# Nanobody variants against the UPF0147 protein EF806_02545

The target is the UPF0147 protein EF806_02545 from Euryarchaeota.

Target sequence: MMSTKEETIRECVDIIEKIIADASVPKNIRRVVGEVRSNILDESKDIPMRATMAISLLEEISSDSNMPLPTRTKIWEVISLLETISVD

Starting nanobody, numbered sequentially along the chain: DVQLVESGGGLVQPGGSLRLSCAASGRTFSIVTDGWFRQAPGKEREFVVAIFPLGRTLDAVSLEGRFTISRDNAKNTVYLQINSLRPEDTAVYYCASLVIRRRGGGGPYTGSEYWGQGTLVTVSS

The predicted pose of the binder on its target:
Amino acid sequence: MMSTKEETIRECVDIIEKIIADASVPKNIRRVVGEVRSNILDESKDIPMRATMAISLLEEISSDSNMPLPTRTKIWEVISLLETISVD
Amino acid sequence: DVQLVESGGGLVQPGGSLRLSCAASGRTFSIVTDGWFRQAPGKEREFVVAIFPLGRTLDAVSLEGRFTISRDNAKNTVYLQINSLRPEDTAVYYCASLVIRRRGGGGPYTGSEYWGQGTLVTVSS
Repeated sequence: MMSTKEETIRECVDIIEKIIADASVPKNIRRVVGEVRSNILDESKDIPMRATMAISLLEEISSDSNMPLPTRTKIWEVISLLETISVD
Repeated sequence: DVQLVESGGGLVQPGGSLRLSCAASGRTFSIVTDGWFRQAPGKEREFVVAIFPLGRTLDAVSLEGRFTISRDNAKNTVYLQINSLRPEDTAVYYCASLVIRRRGGGGPYTGSEYWGQGTLVTVSS
């Protein structure tokens, strides 16, 4: 039975996988998003820690003004959801 | 339904400052990220700054920290403070919100984008 935080992680993974699968997304963005996926699925860390680390990675690529707008919106959705589970 | 209305644009001199406002409605009971974008004539709309649900902010590195977002949840209003204005900052500035709501019964979160109509900032030549 999944907690609300685990459901939020699954929703984030679903969005992330759409970004990774989209060949129109720049390769450097897809690579970082792949690292985010690995981080949020790493059960050796508690959920707030995974969320905090994932947010940091996503913020670094989001400061680039050249990110395509549809990709930026998906990344914003992931960051927004991760913030809700990054706190105790 | 969500509506965003920008105000505060106008003509300013180089080196000046300006504060833009974005009045929001229809966003209760949701997870909200707000941001500002701008579009100069003949260019694509570009990211300026965002504020995430818990108040973290992110700005475009190319803008050298001259643009600051803030949000007053009691007034349901988002602000953009623009300092050290330059002629290249001339653009239509758009407020944007990503509004995330949960579908009932523990369903997935769904995000929707909303945009204001824009407010023009002109920095005198």

All structures and binding effects described here are computed predictions, not experimental measurements.

## I31G

I31G, in CDR1, is predicted to be damaging. The binder's Ile31 packs against target Thr84, whereas the glycine variant cannot be placed with confidence. Losing the side chain may both remove that contact and loosen the loop. The starting design remains the parent.

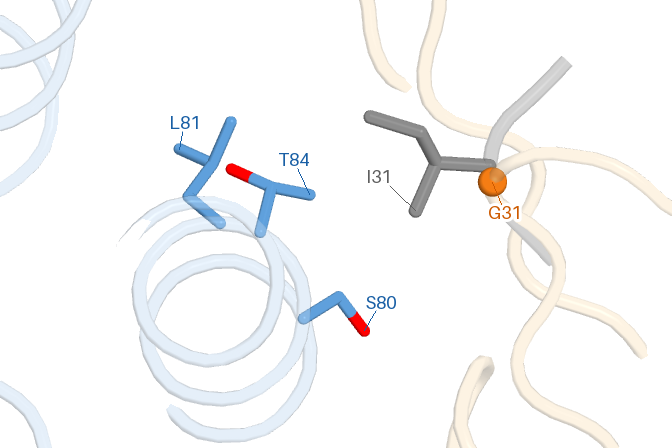
I31G near target Ser80, Leu81 and Thr84, with the old side chain gray, the new one orange and target residues blue. Each close-up shows one of several predicted models, with close polar atoms joined by dashes; only those that persist from model to model count as bonds in the text.

## G106S+T110S+S112P

Predicted affinity increases with the CDR3 edits G106S+T110S+S112P, and this variant becomes the parent. None of the new residues makes a firm contact: position 106 loses a marginal approach to target Glu7, position 110 grazes target Thr73 instead of Glu77, and position 112 stays unengaged.

Elsewhere, binder Leu98 gains packing on target Thr73, binder Ile100 on Ser80, and binder Arg56 a backbone hydrogen bond to Glu83. Binder Ile31, Arg102 and Tyr109 lose their contacts with target Thr84, Glu7 and Leu81, respectively. A reshaped loop may be responsible, but no single edit can be credited.

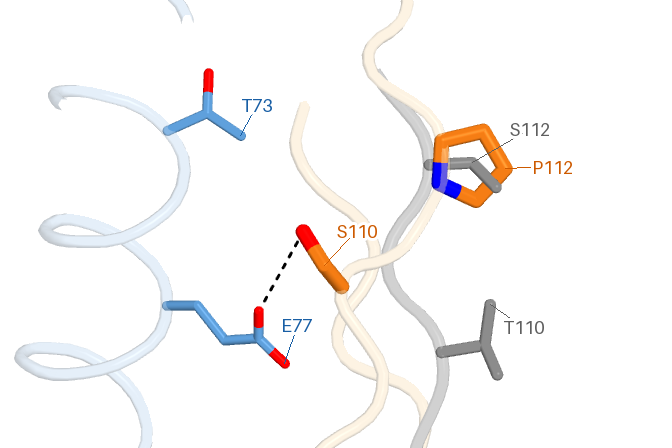
T110S and S112P near target Thr73 and Glu77, with the old binder laid onto the new pose.

## G107P

G107P is predicted to be advantageous and is carried forward in the new parent. Binder Gly107 has no stable contact, and proline only brushes target Glu77. Because proline restricts the backbone, the gain plausibly comes from a better-ordered CDR3.

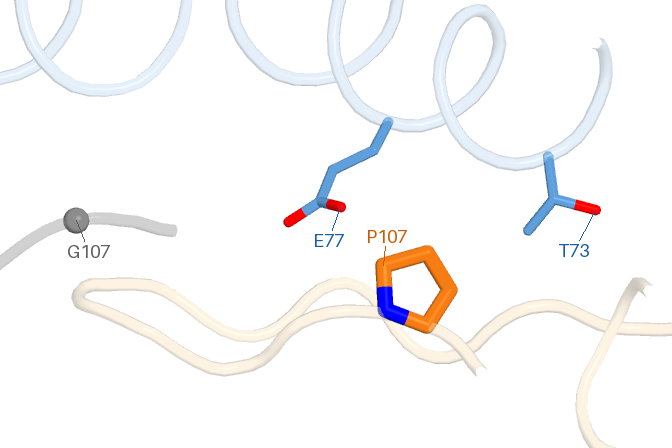
G107P near target Thr73 and Glu77, with the old binder laid onto the new pose.

## L58E+S110V+G111D

The modelled interface deteriorates sharply with L58E+S110V+G111D. In CDR2, Leu58 packs on target Glu59, Ser62 and Ser63. Its replacement hydrogen-bonds to Ser62 but brings a negative charge close to Glu59, a likely source of repulsion. Binder Val110 gains packing on target Glu77 and Leu81, Asp111 makes no lasting contact, and the pose shifts. The individual effects cannot be separated.

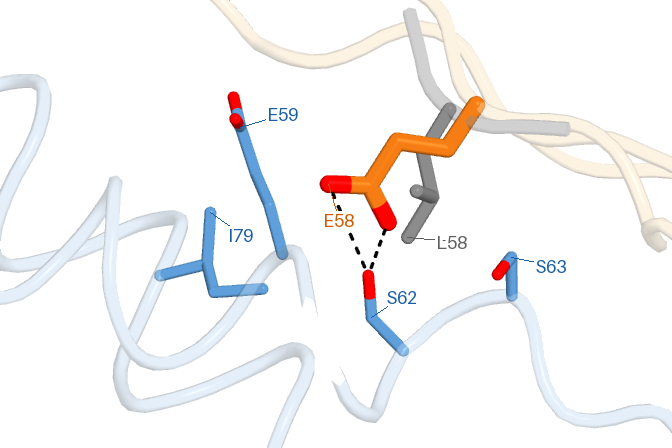
L58E beside target Glu59, Ser62, Ser63 and Ile79.

## F29S+L58S+P107G

Predicted binding is much weaker for F29S+L58S+P107G. Binder position 29 lacks stable target contacts with either residue. Ser58 only skims target Ser62 and Ser63, giving up the leucine's packing, and Gly107 reverses the earlier favorable edit. Lost packing and a looser CDR3 may both contribute.

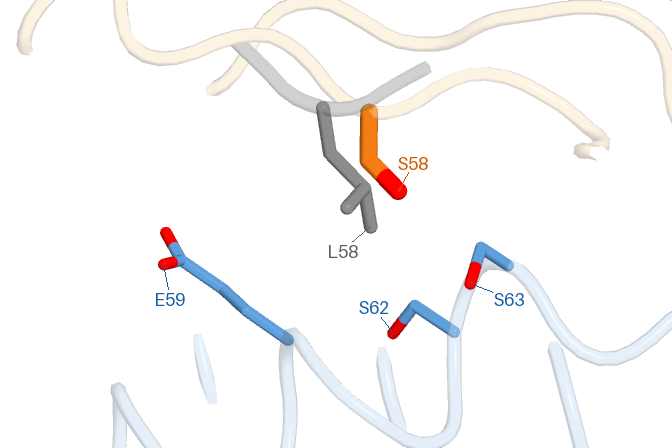
L58S beside target Glu59, Ser62 and Ser63.

## I31T

I31T is predicted to be neutral, and the parent is retained. In this parent, binder Ile31 no longer engages the target consistently, and neither does threonine. Unlike glycine, threonine keeps a β-branched side chain, which may preserve the shape of CDR1.

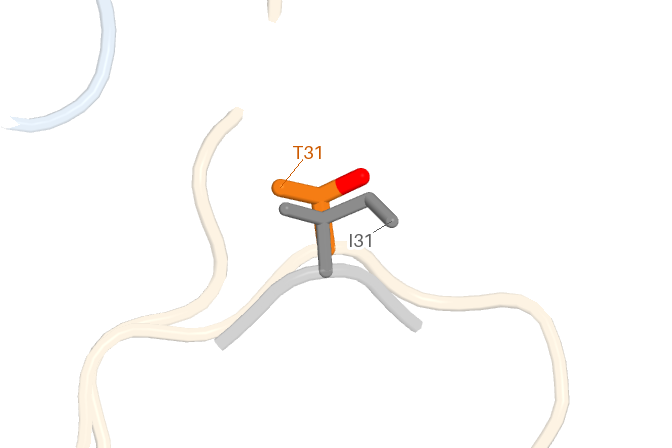
I31T, with no target residue close enough to be drawn.

## I100L+G104S+P112Y

I100L+G104S+P112Y is predicted to be strongly deleterious. Binder position 100 exchanges packing on target Ser80 for Glu77 and Leu81, while position 104 remains out of contact. In the current parent, Pro112 rests on target Leu69 and Trp76, and tyrosine holds neither. Binder Arg102 also loses a hydrogen bond to target Thr8. These changes suggest a disturbed CDR3, without identifying the edit responsible.

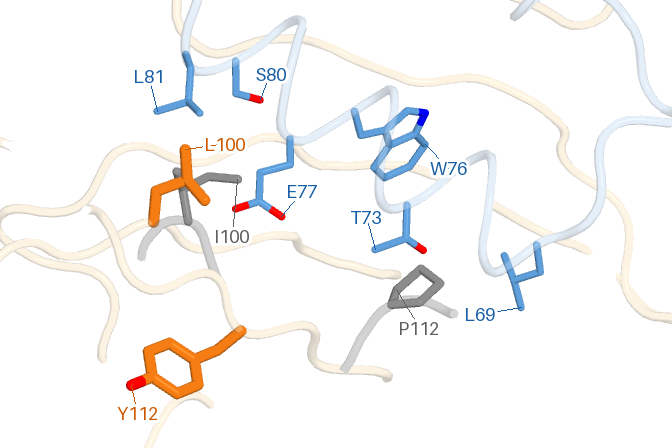
I100L and P112Y with target Leu69, Thr73, Trp76, Glu77, Ser80 and Leu81.

## R103V+P107Y+S110T

With R103V+P107Y+S110T, predicted affinity decreases substantially. The original CDR3 residues only graze the target: Arg103 at Glu11, Pro107 at Glu77, and Ser110 at Leu69 and Pro70. Afterwards, only a faint contact between binder Tyr107 and target Glu11 is seen at these positions. Distant contacts also disappear, including binder Val61 on target Ser63, so an altered loop conformation is a plausible cause.

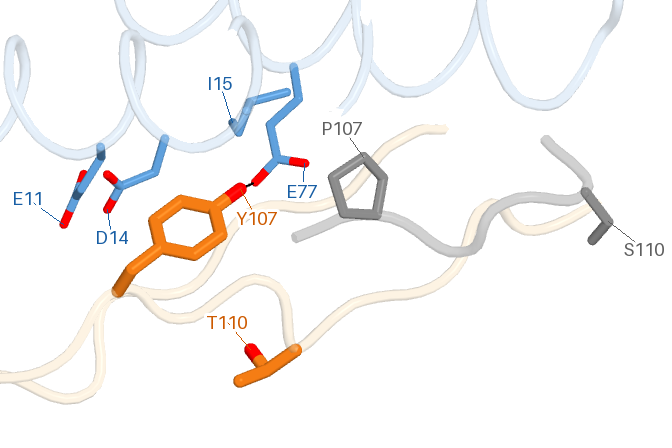
P107Y and S110T near target Glu11, Asp14, Ile15 and Glu77, with the old binder laid onto the new pose.

## P53Y

P53Y, in CDR2, is predicted to be damaging. Binder Pro53 packs on target Ser80. Tyrosine gives this up and forms a backbone hydrogen bond to target Glu83, while binder Arg56 loses its own backbone bond to that residue. The compact proline ring appears to fit this helix surface better.

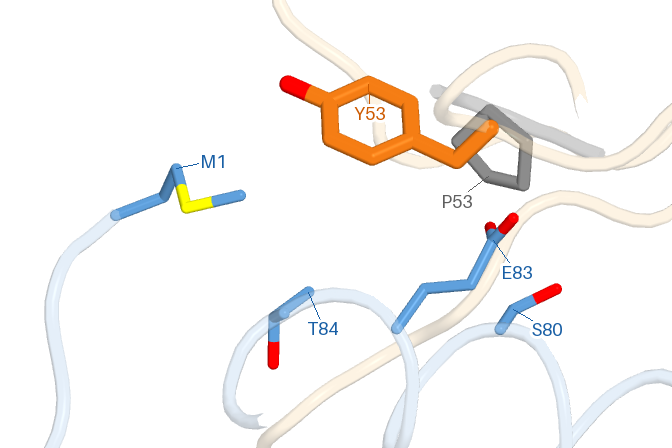
P53Y near target Met1, Ser80, Glu83 and Thr84.

## G104S

On its own, G104S makes predicted binding much weaker. Neither residue at this CDR3 position contacts the target steadily, yet the pose shifts. Binder Glu46 and Arg56 lose hydrogen bonds to target Ser65 and Glu83, and binder Leu98 leaves Thr73. The loop may need a backbone conformation that glycine adopts more readily than serine.

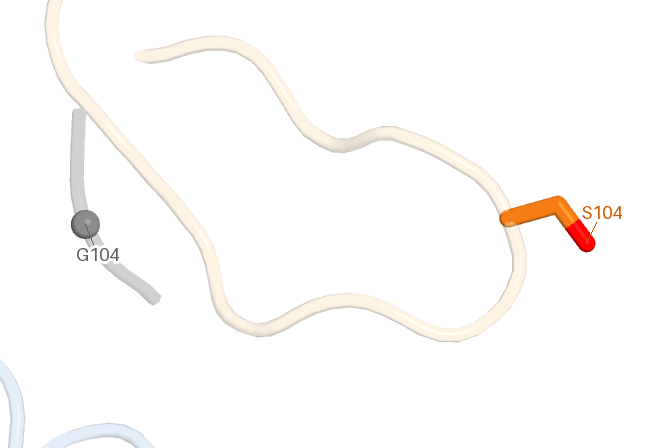
G104S, with the old binder laid onto the new pose and no target residue close enough to be drawn.

## P112S

The single reversion P112S is predicted to be highly deleterious. Serine loses the proline's packing on target Leu69 and Trp76, and binder Leu98 and Ile100 lose their contacts with Thr73 and Ser80. This isolates the value of Pro112 in the parent, where it probably supplies both a nonpolar surface and a restraint on CDR3.

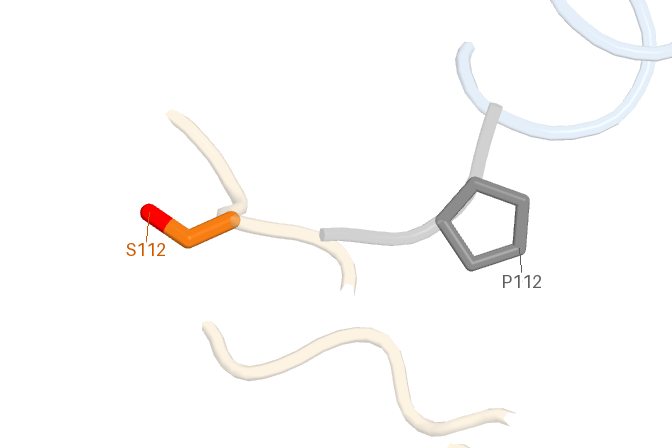
P112S, with the old binder laid onto the new pose and no target residue close enough to be drawn.

## S110V+G111S+P112S

The modelled interface deteriorates with S110V+G111S+P112S. Binder Ser111 packs against and hydrogen-bonds to target Glu77, replacing the glycine's faint contacts with Leu69 and Thr73. However, Val110 finds no stable partner, the Pro112 packing is lost again, and the pose shifts. The penalty is smaller than for P112S alone, suggesting partial compensation by the accompanying edits.

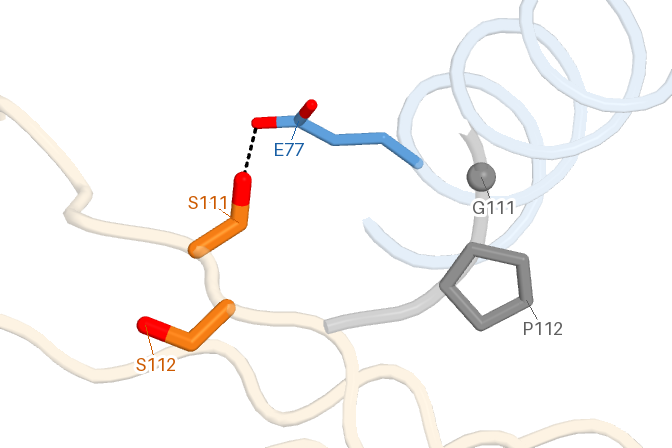
G111S and P112S near target Glu77, with the old binder laid onto the new pose.

## D34Y

D34Y is predicted to be tolerated, with no gain over the parent, which is kept. Both side chains at this CDR1 position lie at the fringe of target Trp76, so the added ring brings no real packing. Binder Ile100 gains contacts with target Glu77 and Leu81, while binder Trp115 leaves Leu69.

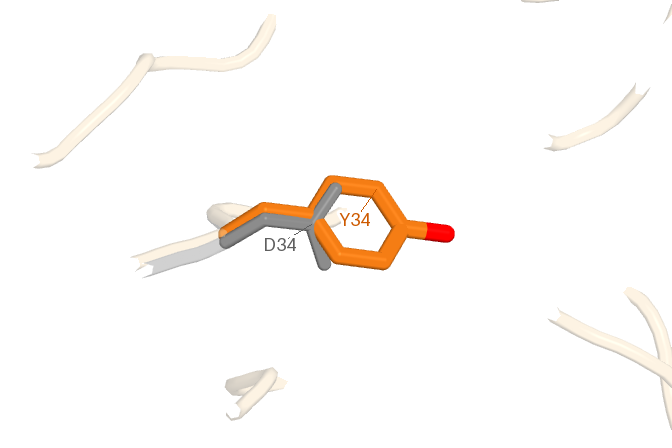
D34Y, with no target residue close enough to be drawn.

## P53K

Predicted affinity decreases with P53K. Although lysine could pair with an acidic residue, it only brushes target Glu83 and forms no salt bridge. As with tyrosine, the packing on target Ser80 and the backbone bond from binder Arg56 to Glu83 are lost.

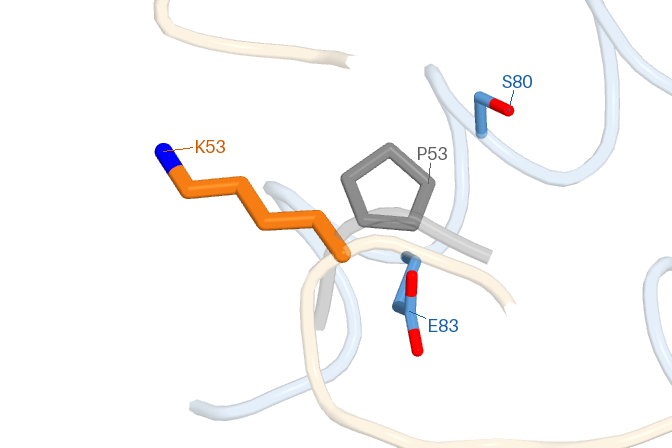
P53K beside target Ser80 and Glu83.

## P107H

P107H is predicted to be deleterious. Histidine loses the proline's light contact with target Glu77. More tellingly, binder Arg102 loses its salt bridge to target Glu11 and its packing on Leu81, consistent with Pro107 helping to position the rest of CDR3.

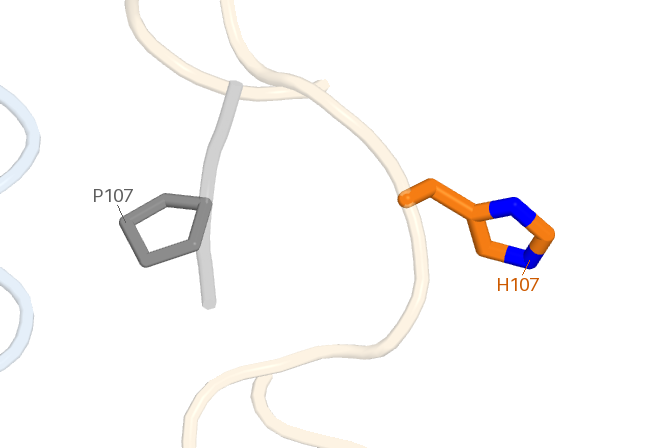
P107H, with the old binder laid onto the new pose and no target residue close enough to be drawn.

## P53F

For P53F, predicted binding is much weaker. Like tyrosine, phenylalanine trades packing on target Ser80 for a backbone hydrogen bond to Glu83. Every larger residue tried here loses that packing, although the contacts do not explain why phenylalanine fares worst.

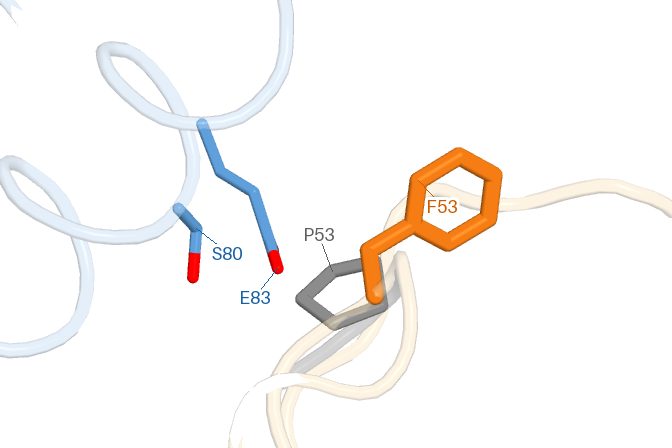
P53F beside target Ser80 and Glu83.

## L58E+R102G+S110V

L58E+R102G+S110V is predicted to be severely damaging. Binder Glu58 again hydrogen-bonds to target Ser62 while pressing against the like-charged Glu59. Gly102 removes the arginine's salt bridge to target Glu11, hydrogen bond to Thr8, and packing on Glu11 and Leu81. Binder Val110 packs on target Glu77 and Leu81, and the pose shifts. Both charge changes are plausible causes, but neither is tested alone.

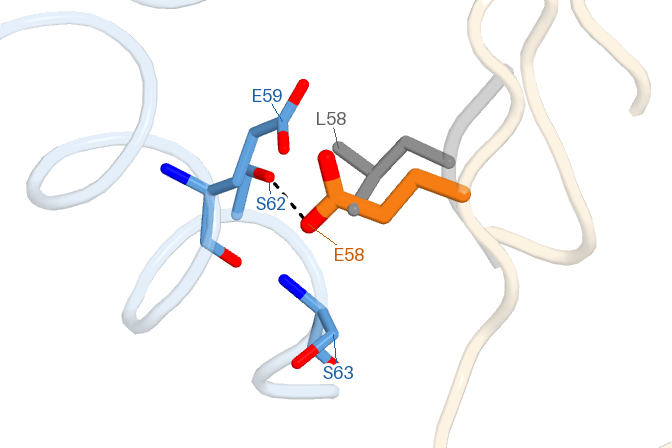
L58E beside target Glu59, Ser62 and Ser63.

## F52Q

F52Q, in CDR2, is predicted to be neutral and is not carried forward. Binder Phe52 packs on target Trp76 and Ile79. Glutamine keeps the Ile79 contact and hydrogen-bonds to Ser80 and the Trp76 backbone, while binder Thr33 loses its own bond to Ser80. The polar gains appear to roughly balance the losses.

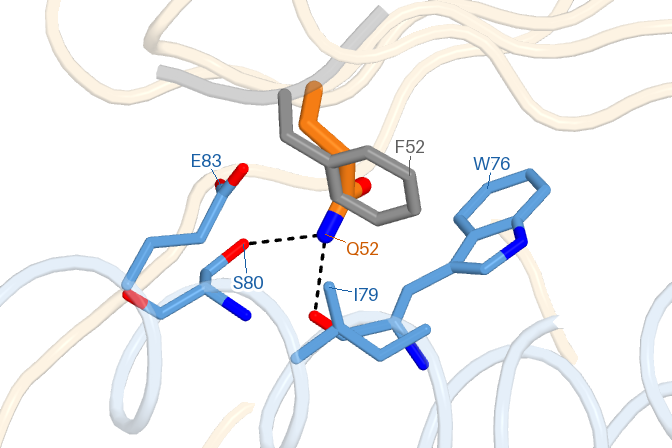
F52Q among target Trp76, Ile79, Ser80 and Glu83.

## T33L

The modelled interface deteriorates markedly with T33L, in CDR1. Binder Thr33 packs on target Trp76 and hydrogen-bonds to Ser80, whereas leucine retains only the packing. Binder Leu98, Pro112 and Trp115 also lose contacts with target Glu77, Trp76 and Leu69, respectively. The missing hydroxyl probably matters, and the larger side chain may crowd the center of the interface.

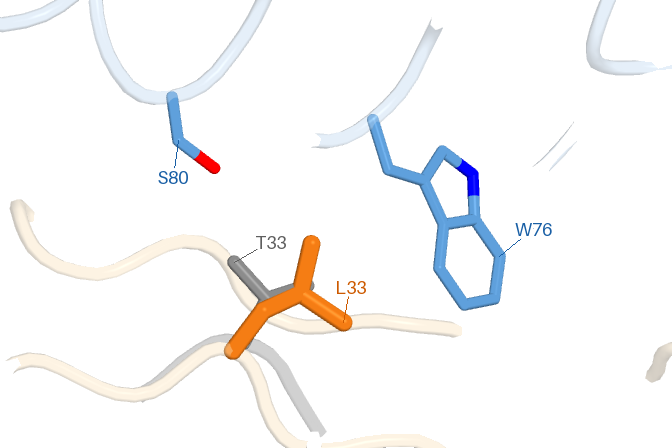
T33L beside target Trp76 and Ser80.

## Final design and target preferences

The best design carries G106S+G107P+T110S+S112P. Its predicted binding is far stronger than that of the starting nanobody, and its interface is modelled with confidence.

Final sequence: DVQLVESGGGLVQPGGSLRLSCAASGRTFSIVTDGWFRQAPGKEREFVVAIFPLGRTLDAVSLEGRFTISRDNAKNTVYLQINSLRPEDTAVYYCASLVIRRRGGSPPYSGPEYWGQGTLVTVSS

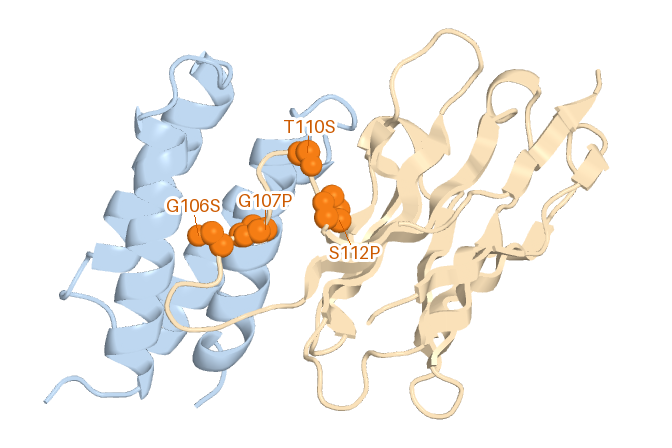
The final complex, with the target pale blue, the binder pale orange and side chains that differ from the start as orange spheres.

The predictions favor a largely nonpolar surface around target Trp76 and Leu69, supplied by binder Phe37, Phe47, Ala50, Phe52, Leu98, Pro112 and Trp115, with glutamine an accepted alternative at position 52. Near target Ser80 they favor compact residues: a hydrogen-bonding threonine at binder position 33 and proline at 53.

At the acidic edges, the best model pairs binder Arg56 with target Glu59 and binder Arg102 with Glu11, and places uncharged Leu58 over Glu59, Ser62 and Ser63. Backbone hydrogen bonds link binder Leu54 and Arg56 to target Glu83, and binder Val61 to Ser63. CDR3 shape also appears important, with proline favored at 107 and 112 and glycine at 104.

The predictions argue against bulkier residues at binder positions 33 and 53, against replacing those CDR3 prolines or Gly104, and, less conclusively, against placing a negative charge beside target Glu59 or removing binder Arg102.